Side-chain changes in a minibinder designed against a ketosteroid isomerase homolog

The starting design was a 65-residue minibinder that laid two helices and a short C-terminal tail against a ketosteroid isomerase homolog from Parapedobacter. Every structure and binding outcome described here came from computation, not from experiment.

Target sequence: MKTFYSLITLVGLVACNPQGQEGASTIERTVEAFRQALVDADTAALERLTAASLSYGHSSGIVESKEEFIRTLATGASNFLSIRLSDQQITTSGDVAIVRHQLEAETADAGKDPATIRLQVMTVWQRADGQWKLLARQAVR

Starting binder sequence: NILDLDLTNEELRTILEIAMAELKKLKKELKEEEKKGHHHNHHLKKEIKRVKSIVSKLQDYFDFV

Predicted structure:
């Protein structure tokens, strides 16, 4: 309640409420939604969470566009059974956020045996209209 | 020895997707033959092994992680 009044004062008043988290997603919630969308291979969510100009770098050095990235998940060429993120660090500069974390995942990519992978990941997010969208990702082993 | 095939990543991705679809088709066919009790599946199993090897090698190249 009191937090909502502070937010209203800072952003101006909108039709009775709050905003805080209700009108926009935090970067933390956005990263979690992206993690879940990867595990679910939820292409509608992946479309919403990524910028049109997405640059998605795999640890191999292969870089995918948005269309390629979503197709890789949709076909099961990449398939995450689970993802755990740890040691997350967030730096925000205006409408840009840089998120770094360790990623441990169980995978079952098409044509391969299940595996466990560990990556160091950097993601770059851009906010527009209260929505964070993934602009760039690079992972290394 | 690798041949000097000048394939682009887009061409390799297309090959991967074709091979994945073929692998799925062949595995379904094998399952149906085994359900019928047919034991003349040596050629089918050999082809599955070959197609799976193609998929595995391309997946190792792309390393989608």
């Amino acid at each position: 309640m009191k937090t909502f009044y502070s937010l209203i004062t800072l952003v101006g008043l909108v039709a009775c409420n709050p905003q805080g988290q209700e009108g926009a997603s935090t970067i933390e919630r956005t990263v979690e939604a992206f993690r879940q969308a990867l595990v679910d291979a939820d292409t509608a969510a992946l479309e919403r969470l990524t910028a049109a100009s997405l640059s998605y770098g795999h640890s191999s050095g292969i870089v995918e566009s948005k269309e390629e990235f979503i197709r890789t998940l949709a076909t099961g060429a990449s398939n995450f059974l689970s993802i755990r993120l740890s040691d997350q660090q967030i730096t925000t500069s205006g409408d840009v956020a840089i998120v770094r974390h360790q990623l441990e995942a169980e995978t079952a990519d098409a044509g391969k045996d299940p595996a466990t992978i560990r990556l160091q990941v950097m993601t770059v997010w851009q906010r527009a209209d209260g929505q964070w969208k993934l602009l760039a990702r690079q992972a290394v082993r | 020895n690798i041949l000097d095939l000048d394939l682009t990543n887009e061409e390799l991705r297309t090959i991967l997707e074709i091979a994945m679809a073929e692998l799925k088709k062949l595995k379904k066919e094998l399952k149906e033959e085994e359900k019928k009790g047919h034991h003349h599946n040596h050629h089918l199993k050999k082809e599955i092994k070959r197609v799976k090897s193609i998929v595995s090698k391309l997946q190792d190249y792309f390393d989608f992680v």

The binder's first helix faced a target helix, with Arg13 and Glu17 forming salt bridges to target Glu64 and Arg71. Its second helix ran past the target loop that carries Ala110 and Lys112, and its tail reached the target strands around His58 and Arg137. Each mutant was made from, and compared with, the best design so far, called the current lead.

1. Q59V was computed to be favorable. In the second helix, Gln59 had hydrogen bonded to the backbone of target Ala77 and Ala110. Valine gave up those bonds and rested against target Asp109, Ala110 and Lys112, while binder Val55 gained contact with Ala110 and binder Ser56 gained a hydrogen bond to Lys112. A compact side chain may have let the helix settle more closely against this loop. The mutant became the current lead.

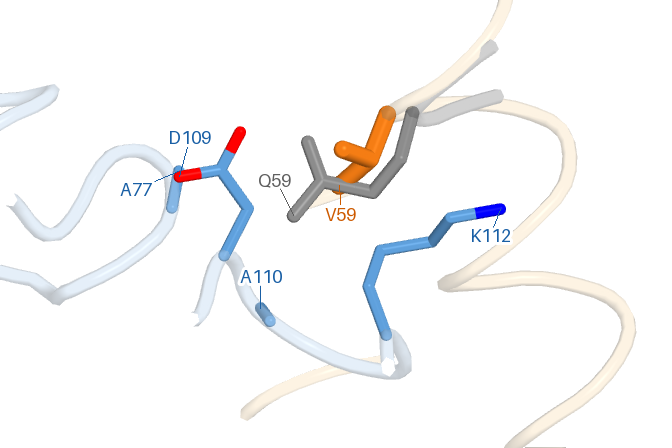
Q59V with target Ala77, Asp109, Ala110 and Lys112, showing the old side chain in gray, the new one in orange and target residues in blue. Only one of the repeated predictions is pictured each time, with dashes for its possible hydrogen bonds; the text goes by what most predictions agree on, which may be fewer bonds.

2. With R13Y and L16A, both in the first helix, predicted affinity decreased sharply, and the lead was kept. Arg13 had paired with target Glu64, lain against Glu68 and hydrogen bonded to Thr72, whereas Leu16 had only grazed target Ala77. The mutant could not be placed reliably on the target. Removing a positive charge from an acidic patch was one plausible cause, but shortening Leu16 might also have weakened the binder's own fold.

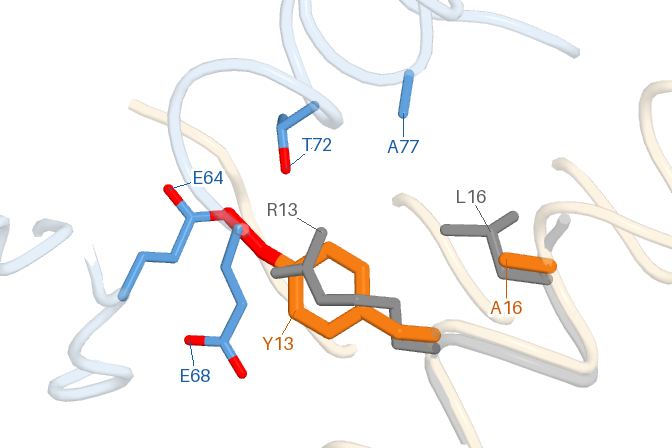
R13Y and L16A with target Glu64, Glu68, Thr72 and Ala77.

3. D63G left predicted affinity essentially unchanged and was not adopted. In the tail, Asp63 had made a hydrogen bond to target Ser59 and a salt bridge to Arg141. Glycine merely brushed target His58, Ser59 and Ser60. The lost interactions apparently contributed little, as can happen when polar groups are about as well satisfied by water.

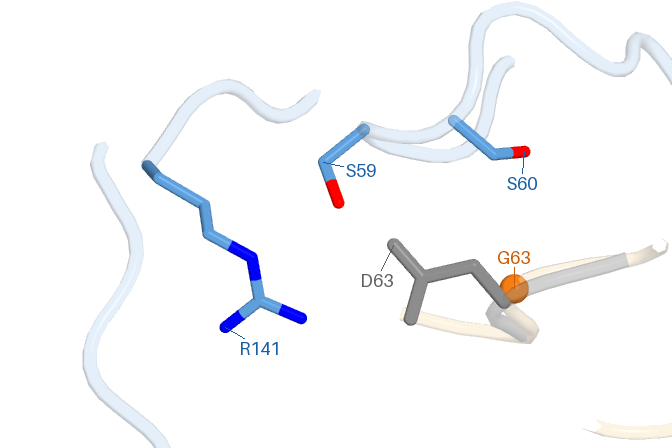
D63G with target Ser59, Ser60 and Arg141.

4. The combination of E17K and V65H was computed to be strongly unfavorable, so the lead stood. Lysine in the first helix replaced the salt bridge to target Arg71 with a glancing contact between like charges. At the C terminus, histidine kept the backbone hydrogen bonds to target His58 and Arg137 but lost valine's contacts with Ser59 and Leu119. It lay instead against target Thr107 and Ile117 and hydrogen bonded to Asp109. Either the charge reversal or the bulkier terminal residue could have been responsible.

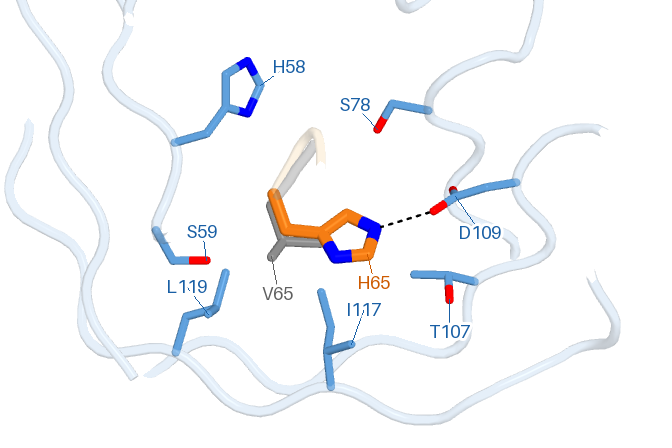
V65H with target His58, Ser59, Ser78, Thr107, Asp109, Ile117 and Leu119.

5. M20E brought a large decrease in predicted affinity and was discarded. Met20, in the first helix, had filled a largely nonpolar patch formed by target Thr75, Ala77 and Ala110. With glutamate there, no dependable binding mode emerged. A carboxylate in this patch would probably have had to shed water without finding a positive partner.

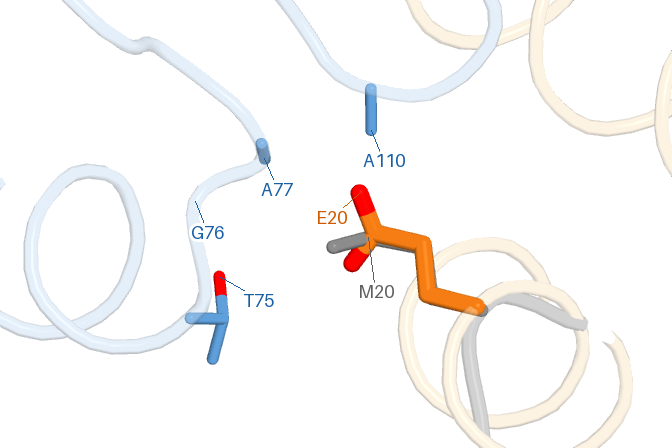
M20E, superimposed on the earlier design's pose, with target Thr75, Gly76, Ala77 and Ala110.

6. S56N was computed to be unfavorable, and serine was retained. Ser56, in the second helix, had hydrogen bonded to target Lys112, whereas asparagine only leaned against it. Binder Met20 gained contact with target Gly76, but binder Lys52 lost contact with Gly111. The larger side chain seemed to fit this loop less well.

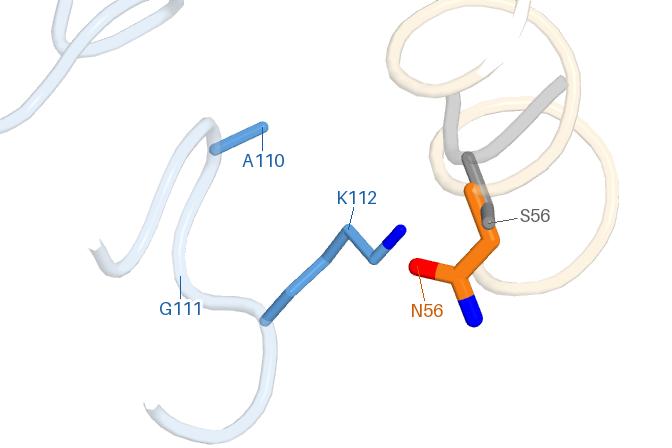
S56N with target Ala110, Gly111 and Lys112.

7. When M20I was combined with V65D, predicted affinity increased. Isoleucine covered the same target residues as methionine: Thr75, Ala77 and Ala110. The terminal aspartate gave up valine's contact with target Ile117 but stayed against Leu119 and kept the backbone bonds to His58 and Arg137. It added hydrogen bonds to target His58 and Ser59 and salt bridges to Arg137 and Arg141. Binder Arg13 and Lys24 also gained hydrogen bonds to the target backbone at Glu68 and Thr75, respectively, although a few contacts elsewhere disappeared. An acid beside these arginines offered an attractive explanation, but neither mutation was tested alone. Both were carried forward in the new lead.

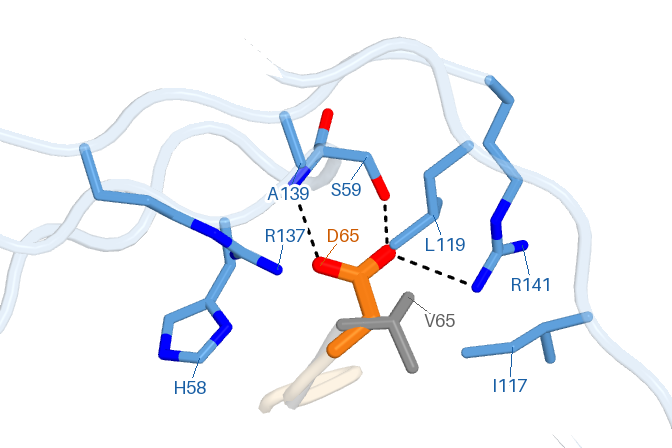
V65D with target His58, Ser59, Ile117, Leu119, Arg137, Ala139 and Arg141.

8. For K27E, the computed effect on binding was neutral, and the lead did not change. Neither lysine nor glutamate at this first-helix position made lasting contact with the target, which probably explained why even a charge reversal was tolerated.

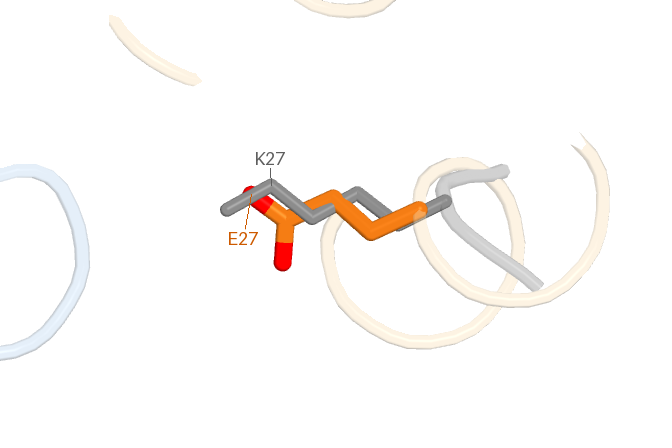
K27E, with no target residue near enough to be drawn.

9. Predicted affinity decreased steeply with E17K and K52R, and neither was kept. Glu17 had paired with target Arg71, and Lys52, in the second helix, had rested on target Gly111. The mutant had no well-defined position on the target. K52R preserved charge, while E17K again set a positive group opposite an arginine. This made E17K the likelier cause, although it was never examined alone.

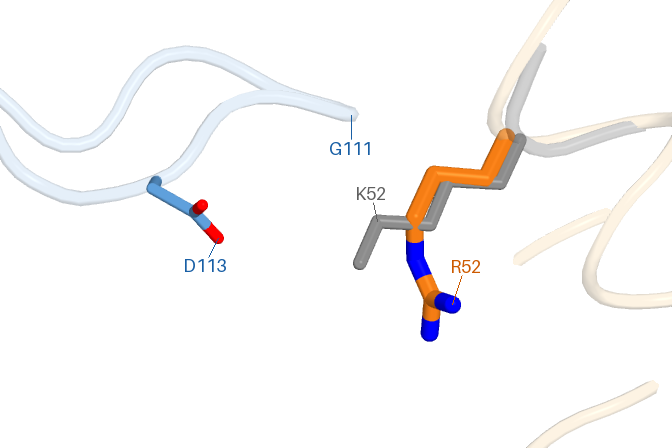
K52R, superimposed on the earlier design's pose, with target Gly111 and Asp113.

10. R13N together with S56Q was computed to be unfavorable, leaving the lead in place. Asparagine lost arginine's interactions with target Glu64, Glu68 and Thr72 and only skimmed Arg71. Glutamine lost serine's hydrogen bond and made faint contact with target Gly111 and Lys112. Both helices had thus given up polar anchors, and the cost could not be divided between them.

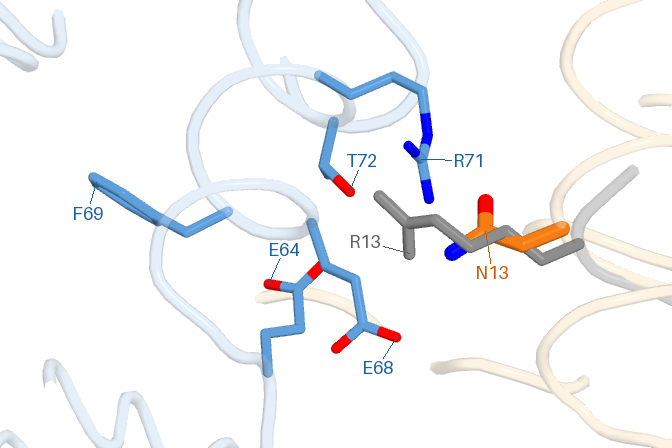
R13N with target Glu64, Glu68, Phe69, Arg71 and Thr72.

11. S56D decreased predicted affinity and was set aside. Aspartate converted serine's hydrogen bond with target Lys112 into a salt bridge, and binder Lys52 gained a hydrogen bond to the backbone of target Gly111. These apparent gains did not explain the result. As with asparagine, the extra bulk may have been awkward, and binder Asp60 already supplied a negative partner for Lys112.

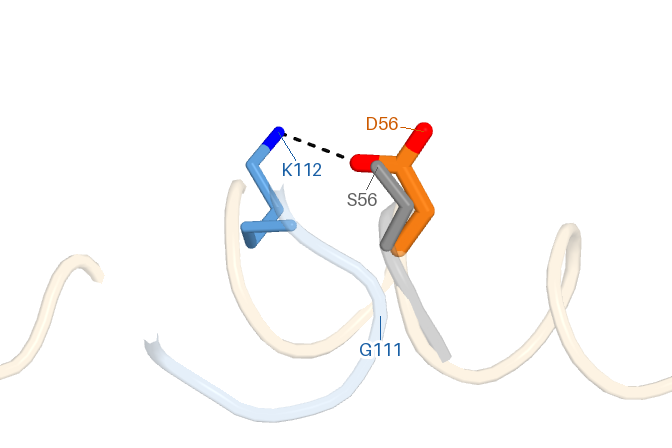
S56D with target Gly111 and Lys112.

12. The mutant carrying R13Y and V59T was computed to bind less favorably than the current lead, which was retained. Tyrosine hydrogen bonded to target Thr72 but lost the salt bridge to Glu64 and the contacts with Glu68. Threonine, similar in shape to valine but polar, stayed against target Lys112 and traded contact with Asp109 for a hydrogen bond to the Ala110 backbone. Binder Ser56 also lost its bond to Lys112. The new hydrogen bonds apparently did not repay these losses.

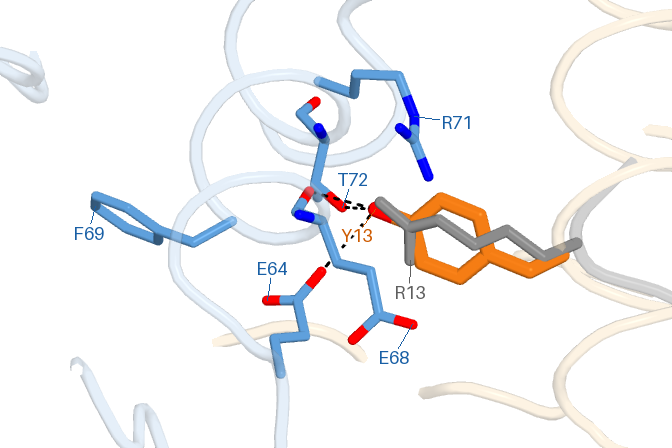
R13Y with target Glu64, Glu68, Phe69, Arg71 and Thr72.

13. With N9H and V59L, predicted affinity decreased, and neither mutation went forward. In the first helix, histidine lay against target Ile62, which asparagine had scarcely reached. Leucine kept valine's contacts with target Asp109 and Lys112 and extended to Ala77, while binder Asp65 lost a hydrogen bond to target His58. The added bulk may have shifted the binder slightly, but the contacts gave no clear explanation.

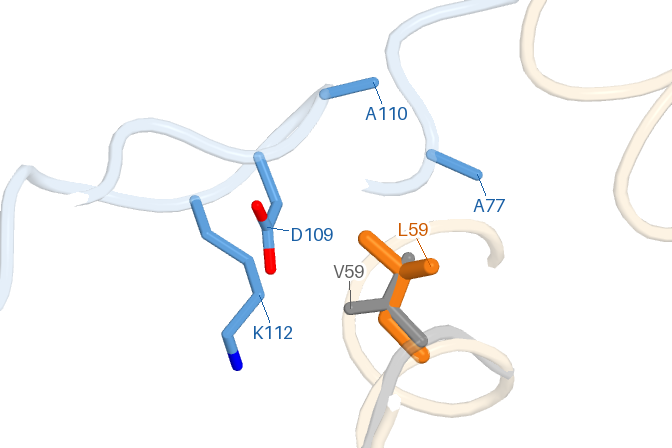
V59L with target Ala77, Asp109, Ala110 and Lys112.

14. Pairing E17D with D65V was computed to be unfavorable, so the lead remained. The shorter Asp17 still formed a salt bridge with target Arg71, although binder Arg13 no longer lay against target Glu68. Restoring the terminal valine recovered contact with target Ile117 but removed the salt bridges to Arg137 and Arg141. This was consistent with a useful role for Asp65, though E17D may have shared the cost.

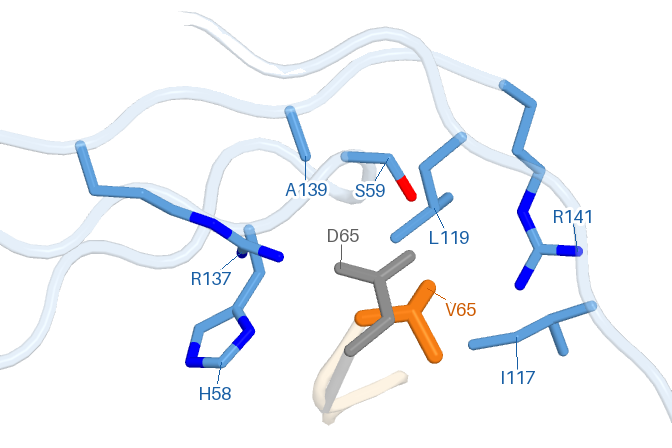
D65V with target His58, Ser59, Ile117, Leu119, Arg137, Ala139 and Arg141.

15. Predicted affinity decreased for V55I with D60N, both in the second helix, and the pair was dropped. Isoleucine touched target Ala110 and Gly111 as valine had, while asparagine reduced the salt bridge with target Lys112 to a hydrogen bond. Binder Lys52 and Ser56 also lost their hold on this loop. Crowding, loss of charge or both may have loosened the fit.

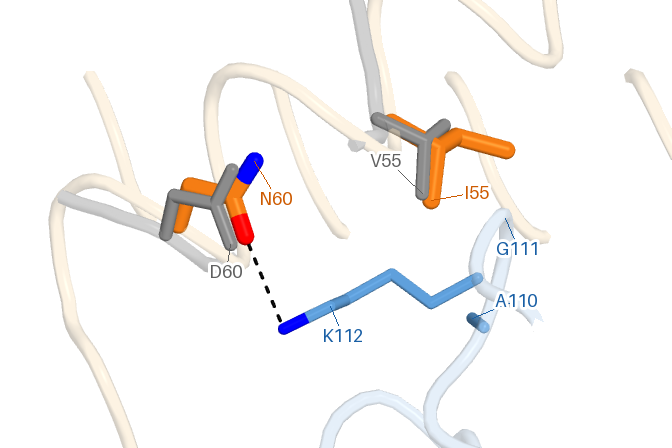
V55I and D60N with target Ala110, Gly111 and Lys112.

16. D60Q and D65T were together computed to be highly unfavorable, and the lead was unchanged. Glutamine hydrogen bonded to target Lys112, but binder Ser56 no longer did. Threonine kept the terminal backbone bonds, hydrogen bonded to target Ser59 and Arg141, and lay against Ile117 and Leu119. Neither neutral residue could form aspartate's salt bridges, suggesting that hydrogen bonding was a poor substitute for charge at one or both sites.

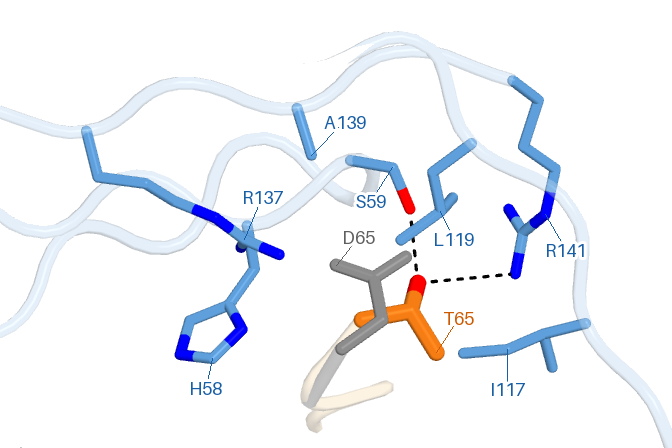
D65T with target His58, Ser59, Ile117, Leu119, Arg137, Ala139 and Arg141.

17. S56Q with F64Q produced a major decrease in predicted affinity, and both were rejected. Ser56 had hydrogen bonded to target Lys112, and the ring of Phe64, in the tail, had nestled among target His58, Glu64, Thr72 and Ala77. No convincing complex was obtained for the mutant. Because S56Q had allowed a defined complex in mutant 10, loss of the aromatic ring was the more probable cause, although the two effects were not separated.

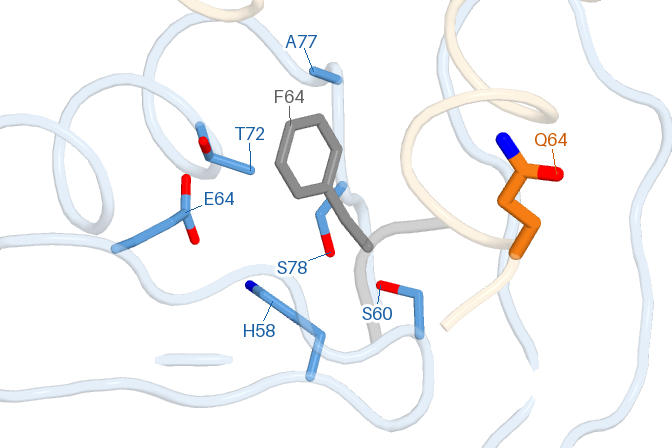
F64Q, superimposed on the earlier design's pose, with target His58, Ser60, Glu64, Thr72, Ala77 and Ser78.

The best design overall was mutant 7, which carried M20I, Q59V and V65D. Its interface was modelled with confidence, and its predicted binding was far more favorable than that of the starting design.

Final binder sequence: NILDLDLTNEELRTILEIAIAELKKLKKELKEEEKKGHHHNHHLKKEIKRVKSIVSKLVDYFDFD

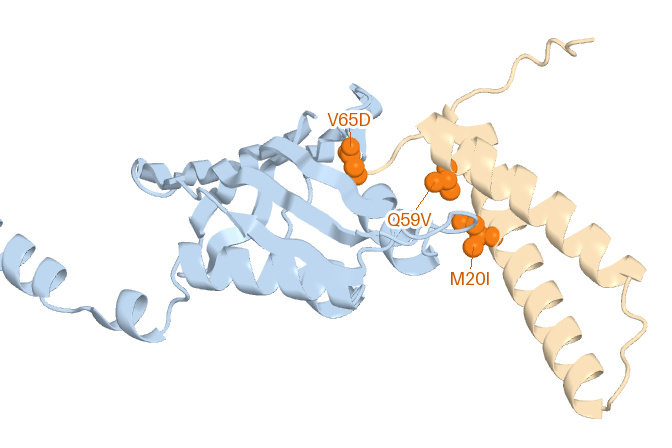
The whole final complex, with the target in pale blue, the binder in pale orange and the side chains that differ from the start as orange spheres.

For this target, the predictions favored nonpolar packing flanked by matched charges. Single mutations gave the clearest evidence. Binder position 20 suited a nonpolar residue against target Thr75, Ala77 and Ala110, position 59 suited valine beside the Lys112 loop, and position 56 suited a small serine bonded to Lys112. Paired mutations pointed, less certainly, to arginine at 13 for target Glu64 and Glu68, glutamate at 17 for Arg71, aspartate at 60 for Lys112, an aromatic ring at 64 between His58 and Thr72, and a terminal aspartate for Arg137 and Arg141. Binder positions 27 and 63 tolerated the changes tried. The predictions argued against an acid at 20 and larger side chains at 56, and, more tentatively, against a positive charge at 17 or neutral replacements at 13, 60 and 65.